# Mutating a helical minibinder against a DUF4760 domain-containing protein

A phenylalanine stood on one helix of the target, a DUF4760 domain-containing protein, where a hydrophobic stretch of the site met a group of charged side chains. A 92-residue minibinder was modelled across this surface. Every structure and every judgment of binding below came from computation, and none from experiment.

Target sequence: MITYNIDLSTSFISLLGFCIAITQLYNLNKQFKISVENQRRDSLKIVLEIESQMASRKVEFDKIAREIKEYNLNKDISEEKVNILIEYFDTAKENYFNSIDRLCYCINKNYLDDRDWKVEYRNVLKDLVTNYEDDFNAATPYRNIKKINEKWQDE

Starting binder: NHDMDEVKDEFERRLEARLARVRTNDEFEAAVVALLDEAAEGGPFRAFRMMAVLIRVARRRIEAVSSSLSPAEIERREEIIREQFQRVVQAL

Predicted complex (target, then binder):
């Protein structure tokens, strides 16, 4: 008999506890959805920054390649001018390759989705490694490019 | 870049050795082409990097043997250097 009166008070307290728990679960789910959306926005910012840097450094690399071809039209060549052109080309190349290696680092660490970038960059990486063998030997500073290129060739 | 300095030094040594045995303009051209083609096996940029070394060494050798060459032979060797520069740049 006494158990019925205690059970009614217990049931009311349990109902309040359940409602509070449901409300807290709803709030946690809402906060989780906001956190996922913020992660997606941060990932987009990283992509845009990486693409902007790669594009800028590709422009500088293509510009020095054009200067070398224009110098070639003059027929009068000097060792000193050729050395200057080599230094400019090396600097622009290293800057461009470093920006690509940063992209490959992000892919390798799963900060960026491998599948999204493979479509555009699989052939770019293959051409780089093939055409610049000196830069992709065993001592290469571009280990992330080498690793991602090897991965994508096996797929 | 220490690794590239070693590659340049080896290219220079081999080019000097090859040019020391050259007697004719055809032999001069064959030596230069052979060394640049070997460099190009490492990619077109390696061949381009070697062009500065090639210009220095080849011109030094032309000067060293200039008393044995006619003005036309000297001009042909300079033309060969220019032709190889054009070929290497076109491959970039």
């Amino acid at each position: 008999m006494i158990t019925y009166n205690i059970d009614l008070s217990t049931s009311f307290i349990s109902l309040l506890g359940f409602c509070i728990a449901i409300t807290q679960l709803y709030n946690l789910n809402k906060q989780f959805k906001i956190s996922v959306e913020n992660q997606r926005r941060d990932s987009l910012k990283i992509v845009l920054e990486i693409e902007s840097q790669m594009a800028s450094r590709k422009v500088e690399f293509d510009k020095i390649a054009r200067e070398i071809k224009e110098y070639n039209l003059n027929k009068d060549i000097s060792e000193e001018k050729v050395n200057i052109l080599i230094e400019y080309f090396d600097t622009a190349k290293e800057n461009y390759f470093n920006s690509i290696d940063r992209l490959c680092y992000c892919i390798n660490k799963n900060y960026l989705d491998d599948r999204d970038w493979k479509v555009e960059y699989r052939n770019v990486l293959k051409d780089l490694v093939t055409n610049y063998e000196d830069d992709f030997n065993a001592a290469t500073p571009y280990r992330n490019i080498k690793k991602i290129n090897e991965k994508w060739q096996d797929e | 870049n220490h690794d590239m300095d070693e590659v340049k030094d080896e290219f220079e040594r081999r080019l000097e050795a090859r040019l020391a045995r050259v007697r004719t303009n055809d032999e001069f051209e064959a030596a230069v082409v052979a060394l640049l083609d070997e460099a190009a096996e490492g990619g077109p940029f390696r061949a381009f990097r070697m062009m500065a070394v090639l210009i220095r060494v080849a011109r030094r050798r032309i000067e060293a043997v200039s008393s044995s060459l006619s003005p036309a032979e000297i001009e042909r060797r300079e033309e060969i250097i220019r032709e190889q520069f054009q070929r290497v740049v076109q491959a970039l």

That phenylalanine, target Phe89, faced binder helix 3, while helix 4 lay along the target loop around Ile77. All mutations were in the binder. Each variant was built on and compared with the reference, the best design up to that point.

## Histidine in place of Asp3, tyrosine in place of Phe45

Asp3, on helix 1, had no lasting partner, and Phe45, on helix 3, lay against target Phe89, Asp90, Lys93 and Tyr132. The pair of mutations was predicted to be advantageous, and this variant became the reference. His3 hydrogen-bonded to target Asp134, and Tyr45 to target Tyr132. Either bond may have helped, as may removing a negative charge near an acidic patch.

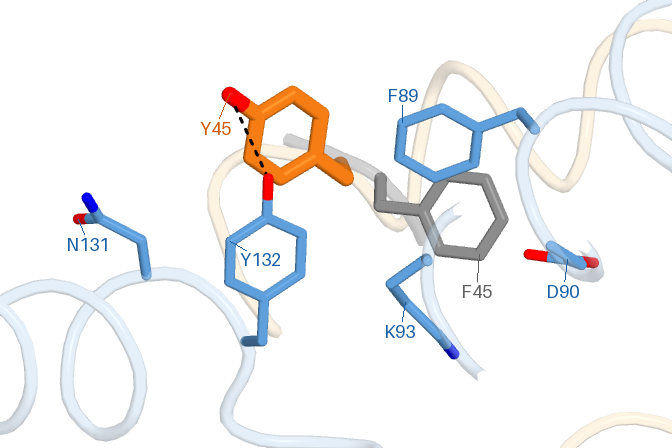
Tyrosine (orange) in place of Phe45 (gray), with target residues including Phe89 and Tyr132 in blue. In every panel, a dashed line is a polar contact in that particular model; the description keeps to bonds found in a majority of the models.

## Isoleucine in place of Tyr45, tyrosine in place of Arg46

Tyr45 touched target Phe89 and Tyr132, and Arg46 formed a salt bridge with target Asp134. Replacing both was computed to be strongly unfavorable. The binder shifted, Ile45 kept only target Phe89, and binder positions 3, 4 and 46 all let go of target Asp134. This end of the interface had probably lost its anchoring.

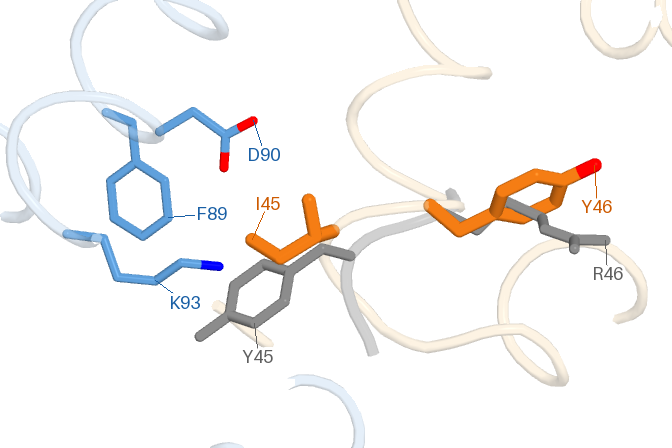
Isoleucine and tyrosine in place of Tyr45 and Arg46 near target Phe89, Asp90 and Lys93, with the reference laid onto the new pose.

## Phenylalanine in place of Met4, glutamine in place of Tyr45

Met4 rested on target Asp134, and Tyr45 on target Phe89 and Tyr132. Predicted affinity hardly moved. The new residues kept those partners, and Gln45 hydrogen-bonded to the backbone of target Asn131, suggesting that reach and a polar tip could substitute for a ring.

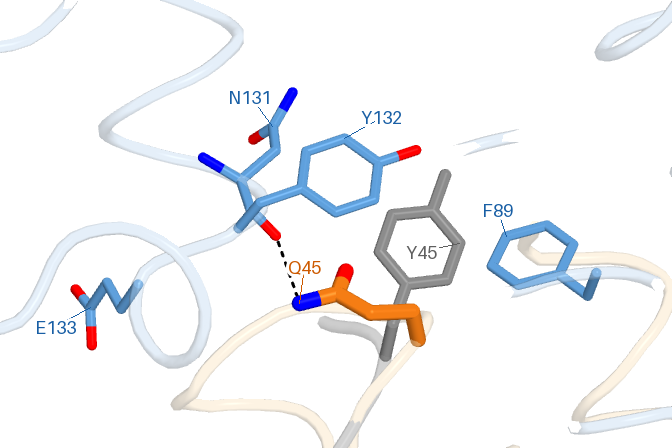
Glutamine in place of Tyr45, with target Phe89, Asn131 and Tyr132.

## Isoleucine in place of Val89

Val89, on helix 4, sat against target Ile68, Lys69 and Asn72. Isoleucine was predicted to be tolerated. It met the same residues, so its extra carbon apparently fitted without adding much.

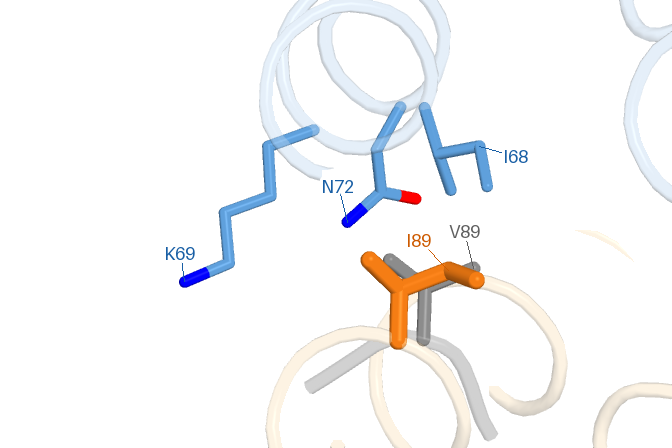
Isoleucine in place of Val89, with target Ile68, Lys69 and Asn72.

## Asparagine in place of Phe85, lysine in place of Val89

Phe85 nestled among target Tyr71, Asn72, Ile77 and Val82, with Val89 nearby on target Ile68, Lys69 and Asn72. Predicted affinity decreased sharply. The variant could not be placed reliably, so its contacts were unknown. Polar groups probably suited this largely hydrophobic patch poorly, though neither mutation was tested alone.

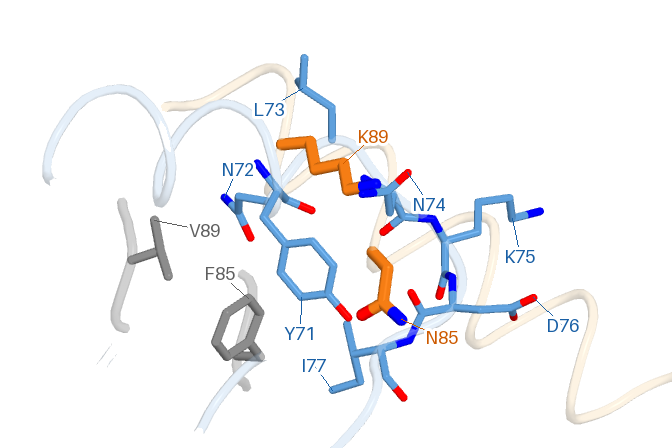
Asparagine and lysine in place of Phe85 and Val89, laid onto the reference pose beside target Tyr71 through Ile77.

## Leucine in place of His3

His3 hydrogen-bonded to target Asp134. Leucine was computed to be about neutral. It leaned on target Asn137 instead, so the histidine's bond appeared replaceable.

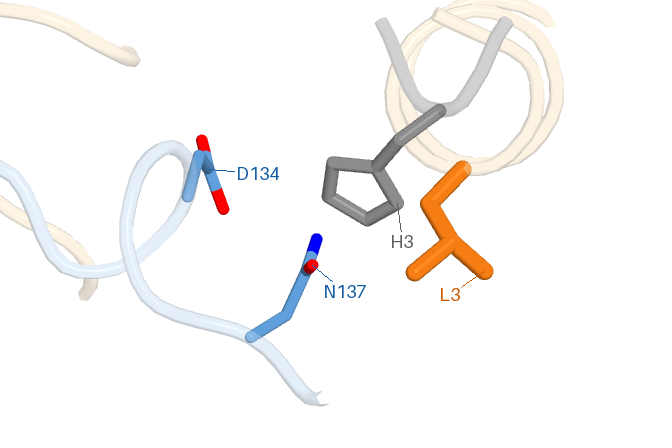
Leucine in place of His3, with target Asp134 and Asn137.

## Leucine in place of Ile55, arginine in place of Gln86

Ile55 contacted target Ile77, Glu79 and Val82, and Gln86 touched target Asn72. Together the mutations were predicted to be tolerated. Those contacts survived, and Arg86 added a backbone hydrogen bond with target Asn72. Leucine presumably supplied equivalent hydrophobic bulk.

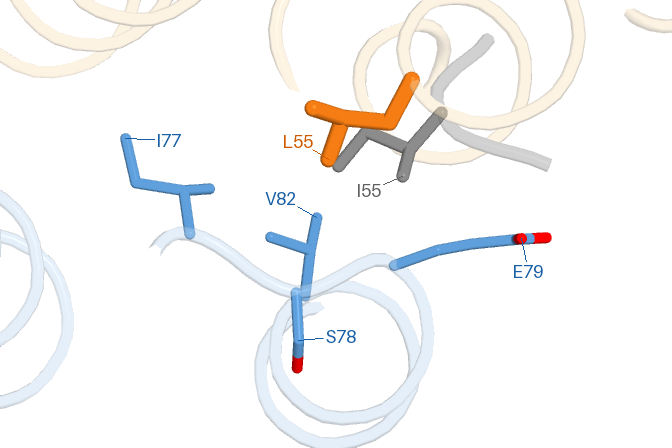
Leucine in place of Ile55, with target Ile77, Glu79 and Val82.

## Valine in place of Ile81

Ile81 only grazed target Ile77. Shortening it left predicted affinity essentially unchanged. Valine made the same glancing contact, so there was probably little to lose.

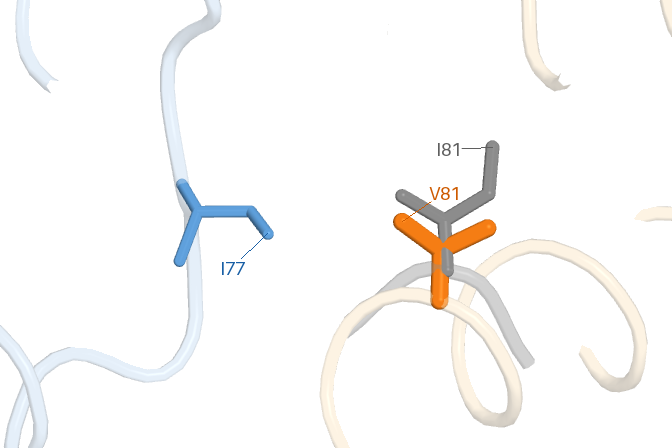
Valine in place of Ile81, with target Ile77.

## Asparagine in place of Arg46

Arg46 paired its charge with target Asp134. The mutation was predicted to be damaging. Asn46 still hydrogen-bonded to that aspartate, but binder His3 and Met4 lost contact with it. A short, neutral amide seemed a poor substitute for the salt bridge.

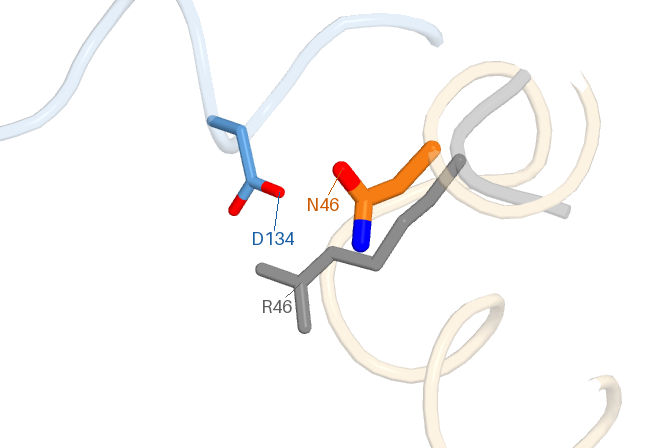
Asparagine in place of Arg46, with target Asp134.

## Arginine in place of Gly42

Gly42, on helix 2, scarcely reached target Glu133 and Asp134. With arginine, predicted affinity increased, and the mutation was carried forward. Arg42 formed a salt bridge with target Glu133, while the hydrogen bonding of binder Tyr45 moved to target Asp90 and Lys93. The salt bridge was the likelier cause, since the same tyrosine movement had accompanied binder Leu3 without benefit.

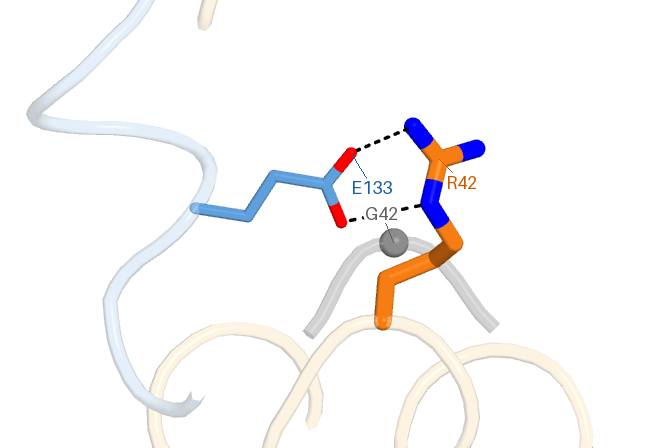
Arginine in place of Gly42, with target Glu133.

## Threonine in place of Ala52, alanine in place of Ile55

Both original residues touched target Val82, and Ile55 also met target Ile77 and Ser78. The variant was computed to be highly unfavorable. Thr52 merely brushed target Asn83 and Ile86, and Ala55 target Glu79. Lost hydrophobic packing was a plausible cause, though the mutations' separate shares were unknown.

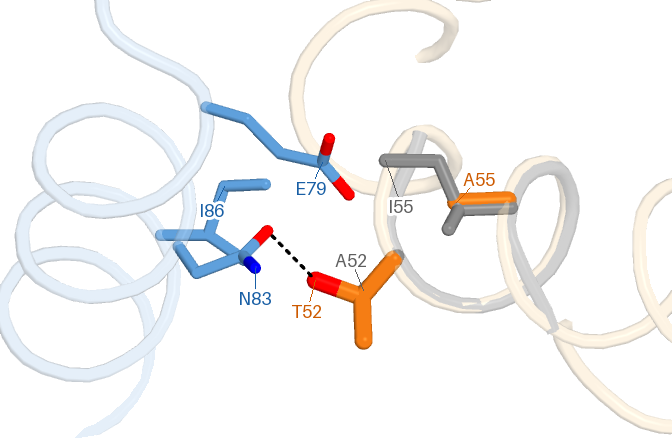
Threonine and alanine in place of Ala52 and Ile55 near target Glu79, Asn83 and Ile86, with the reference laid onto the new pose.

## Proline in place of Ala52, leucine in place of Arg59

Ala52 lay on target Val82, and Arg59 hydrogen-bonded to the backbone of target Ile77. This combination was computed to be favorable and became the reference. Pro52 fitted against target Glu79, Val82, Asn83 and Ile86, while binder Leu59, Glu78 and Ile81 gathered around target Ile77. Proline often strains a helix, but the pair's broader packing may have outweighed any such cost.

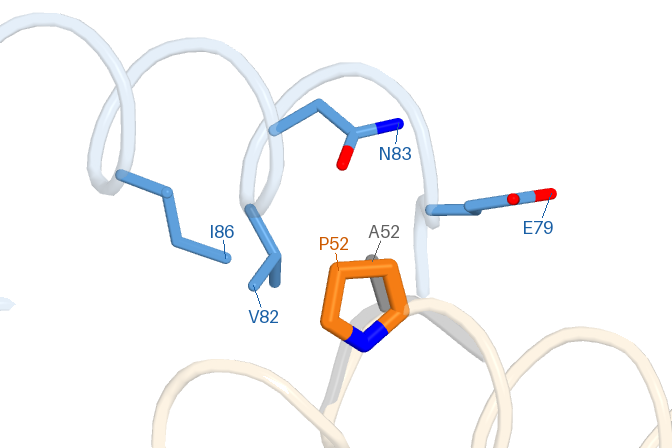
Proline in place of Ala52, with target Glu79, Val82, Asn83 and Ile86.

## Alanine in place of Asp9, leucine in place of Val32

Neither Asp9 nor Val32 made persistent contact with the target. Their replacement was predicted to be tolerated, probably because the new side chains also stayed outside the interface.

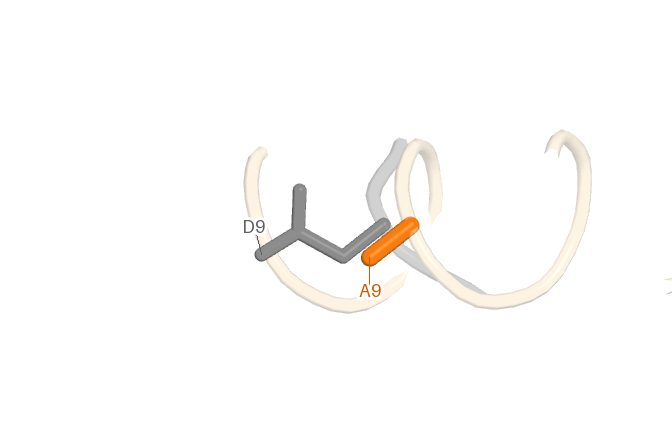
Alanine in place of Asp9, with no target residue near enough to draw.

## Serine in place of Pro44

Pro44 pressed against target Asn131. Predicted affinity held steady. Serine made little contact there, but binder Tyr45 gained a hydrogen bond between its backbone and that asparagine's, perhaps compensating.

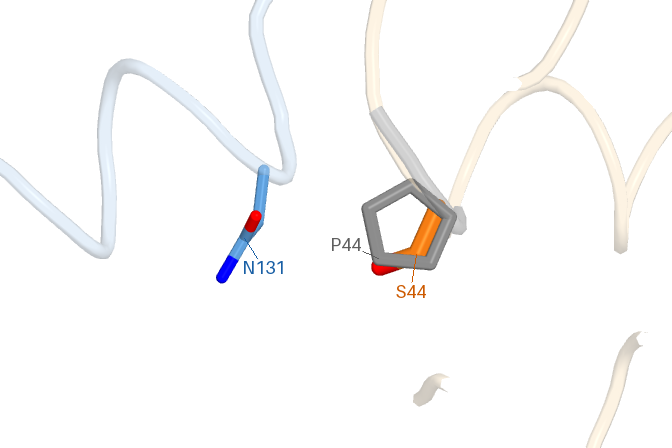
Serine in place of Pro44, with target Asn131.

## Serine in place of Met4, arginine in place of Glu83

Met4 touched target Asp134, whereas Glu83 had no regular partner. The variant was computed to be neutral. Neither new residue engaged the target, and binder Arg49 lost its salt bridge to target Asp90, suggesting that this bridge and the methionine contact were dispensable here.

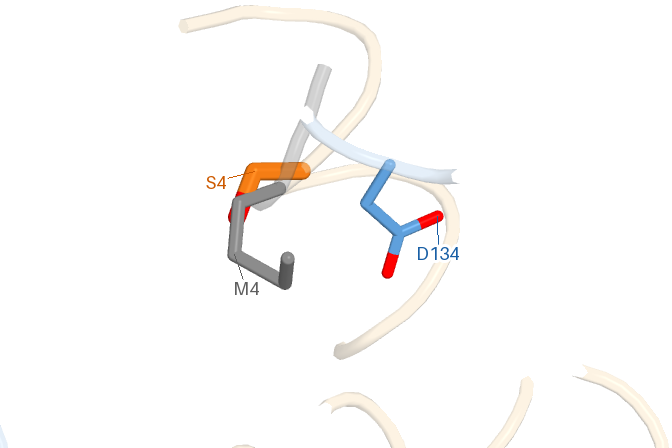
Serine in place of Met4, with target Asp134.

## Histidine in place of Met4, glutamine in place of Arg82

Met4 contacted target Asp134, and Arg82 stretched along target Leu73 and Ile77. The pair was predicted to be severely damaging, and no dependable model of the complex emerged to explain why. Position 4 had accepted phenylalanine and serine, which cast suspicion on the loss of Arg82 without clearing histidine.

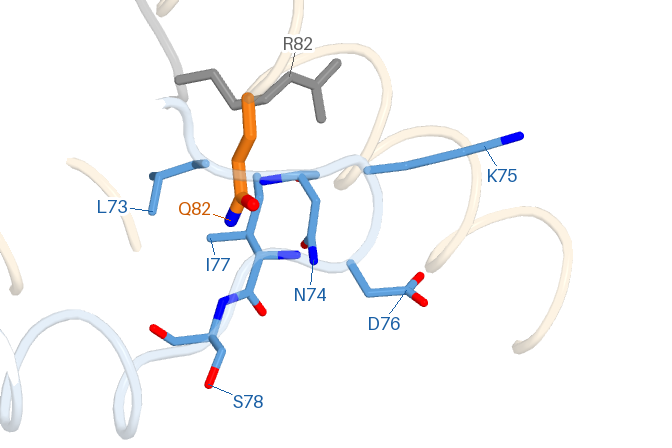
Glutamine in place of Arg82, laid onto the reference pose beside target Leu73 through Ser78.

## Methionine in place of Ile81

Ile81 by now sat against target Ile77. With methionine, predicted affinity decreased. Met81 kept that contact but binder Leu59 lost it, so the longer side chain may have crowded its neighbor, as the smaller valine would not have done.

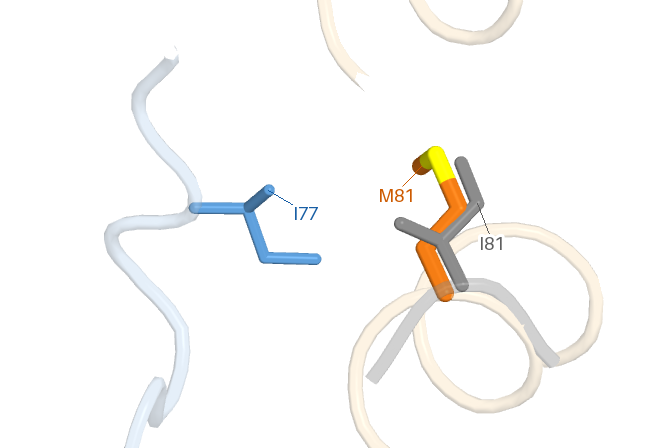
Methionine in place of Ile81, with target Ile77.

## The design with His3, Arg42, Tyr45, Pro52 and Leu59

The best design carried these five mutations and was computed to be far more favorable than the start, with a confidently modelled interface.

Final binder: NHHMDEVKDEFERRLEARLARVRTNDEFEAAVVALLDEAAERGPYRAFRMMPVLIRVALRRIEAVSSSLSPAEIERREEIIREQFQRVVQAL

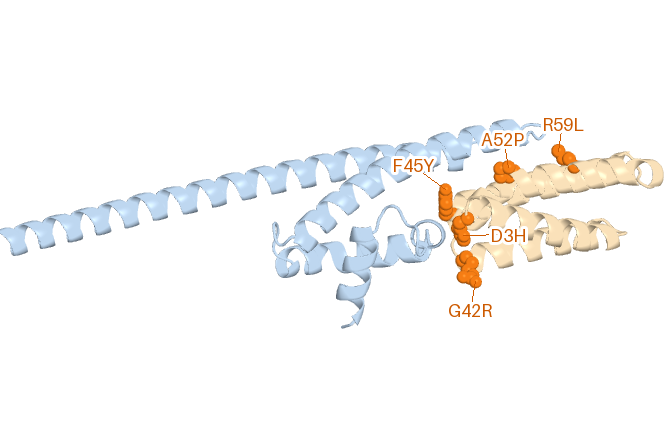
The final complex, with the target pale blue, the binder pale orange and the side chains that differ from the start as orange spheres.

At the target's acidic Glu133 and Asp134, the predictions favored arginines at binder positions 42 and 46. Beside them, position 45 suited a side chain able to span target Phe89 and Tyr132, such as tyrosine or glutamine. From target Ile68 through Ile86, they favored close, mostly hydrophobic packing: proline at binder position 52 together with leucine at 59, isoleucine or leucine at 55, phenylalanine at 85, valine or isoleucine at 89, and the long arginine at 82. Binder Phe48 and Arg56 also made contacts but were never varied.

The predictions disfavored removing the charge at binder position 46 and placing methionine at 81. On the evidence of paired mutations only, they also disfavored trimming position 55 to alanine, shortening 82, and making 85 and 89 polar.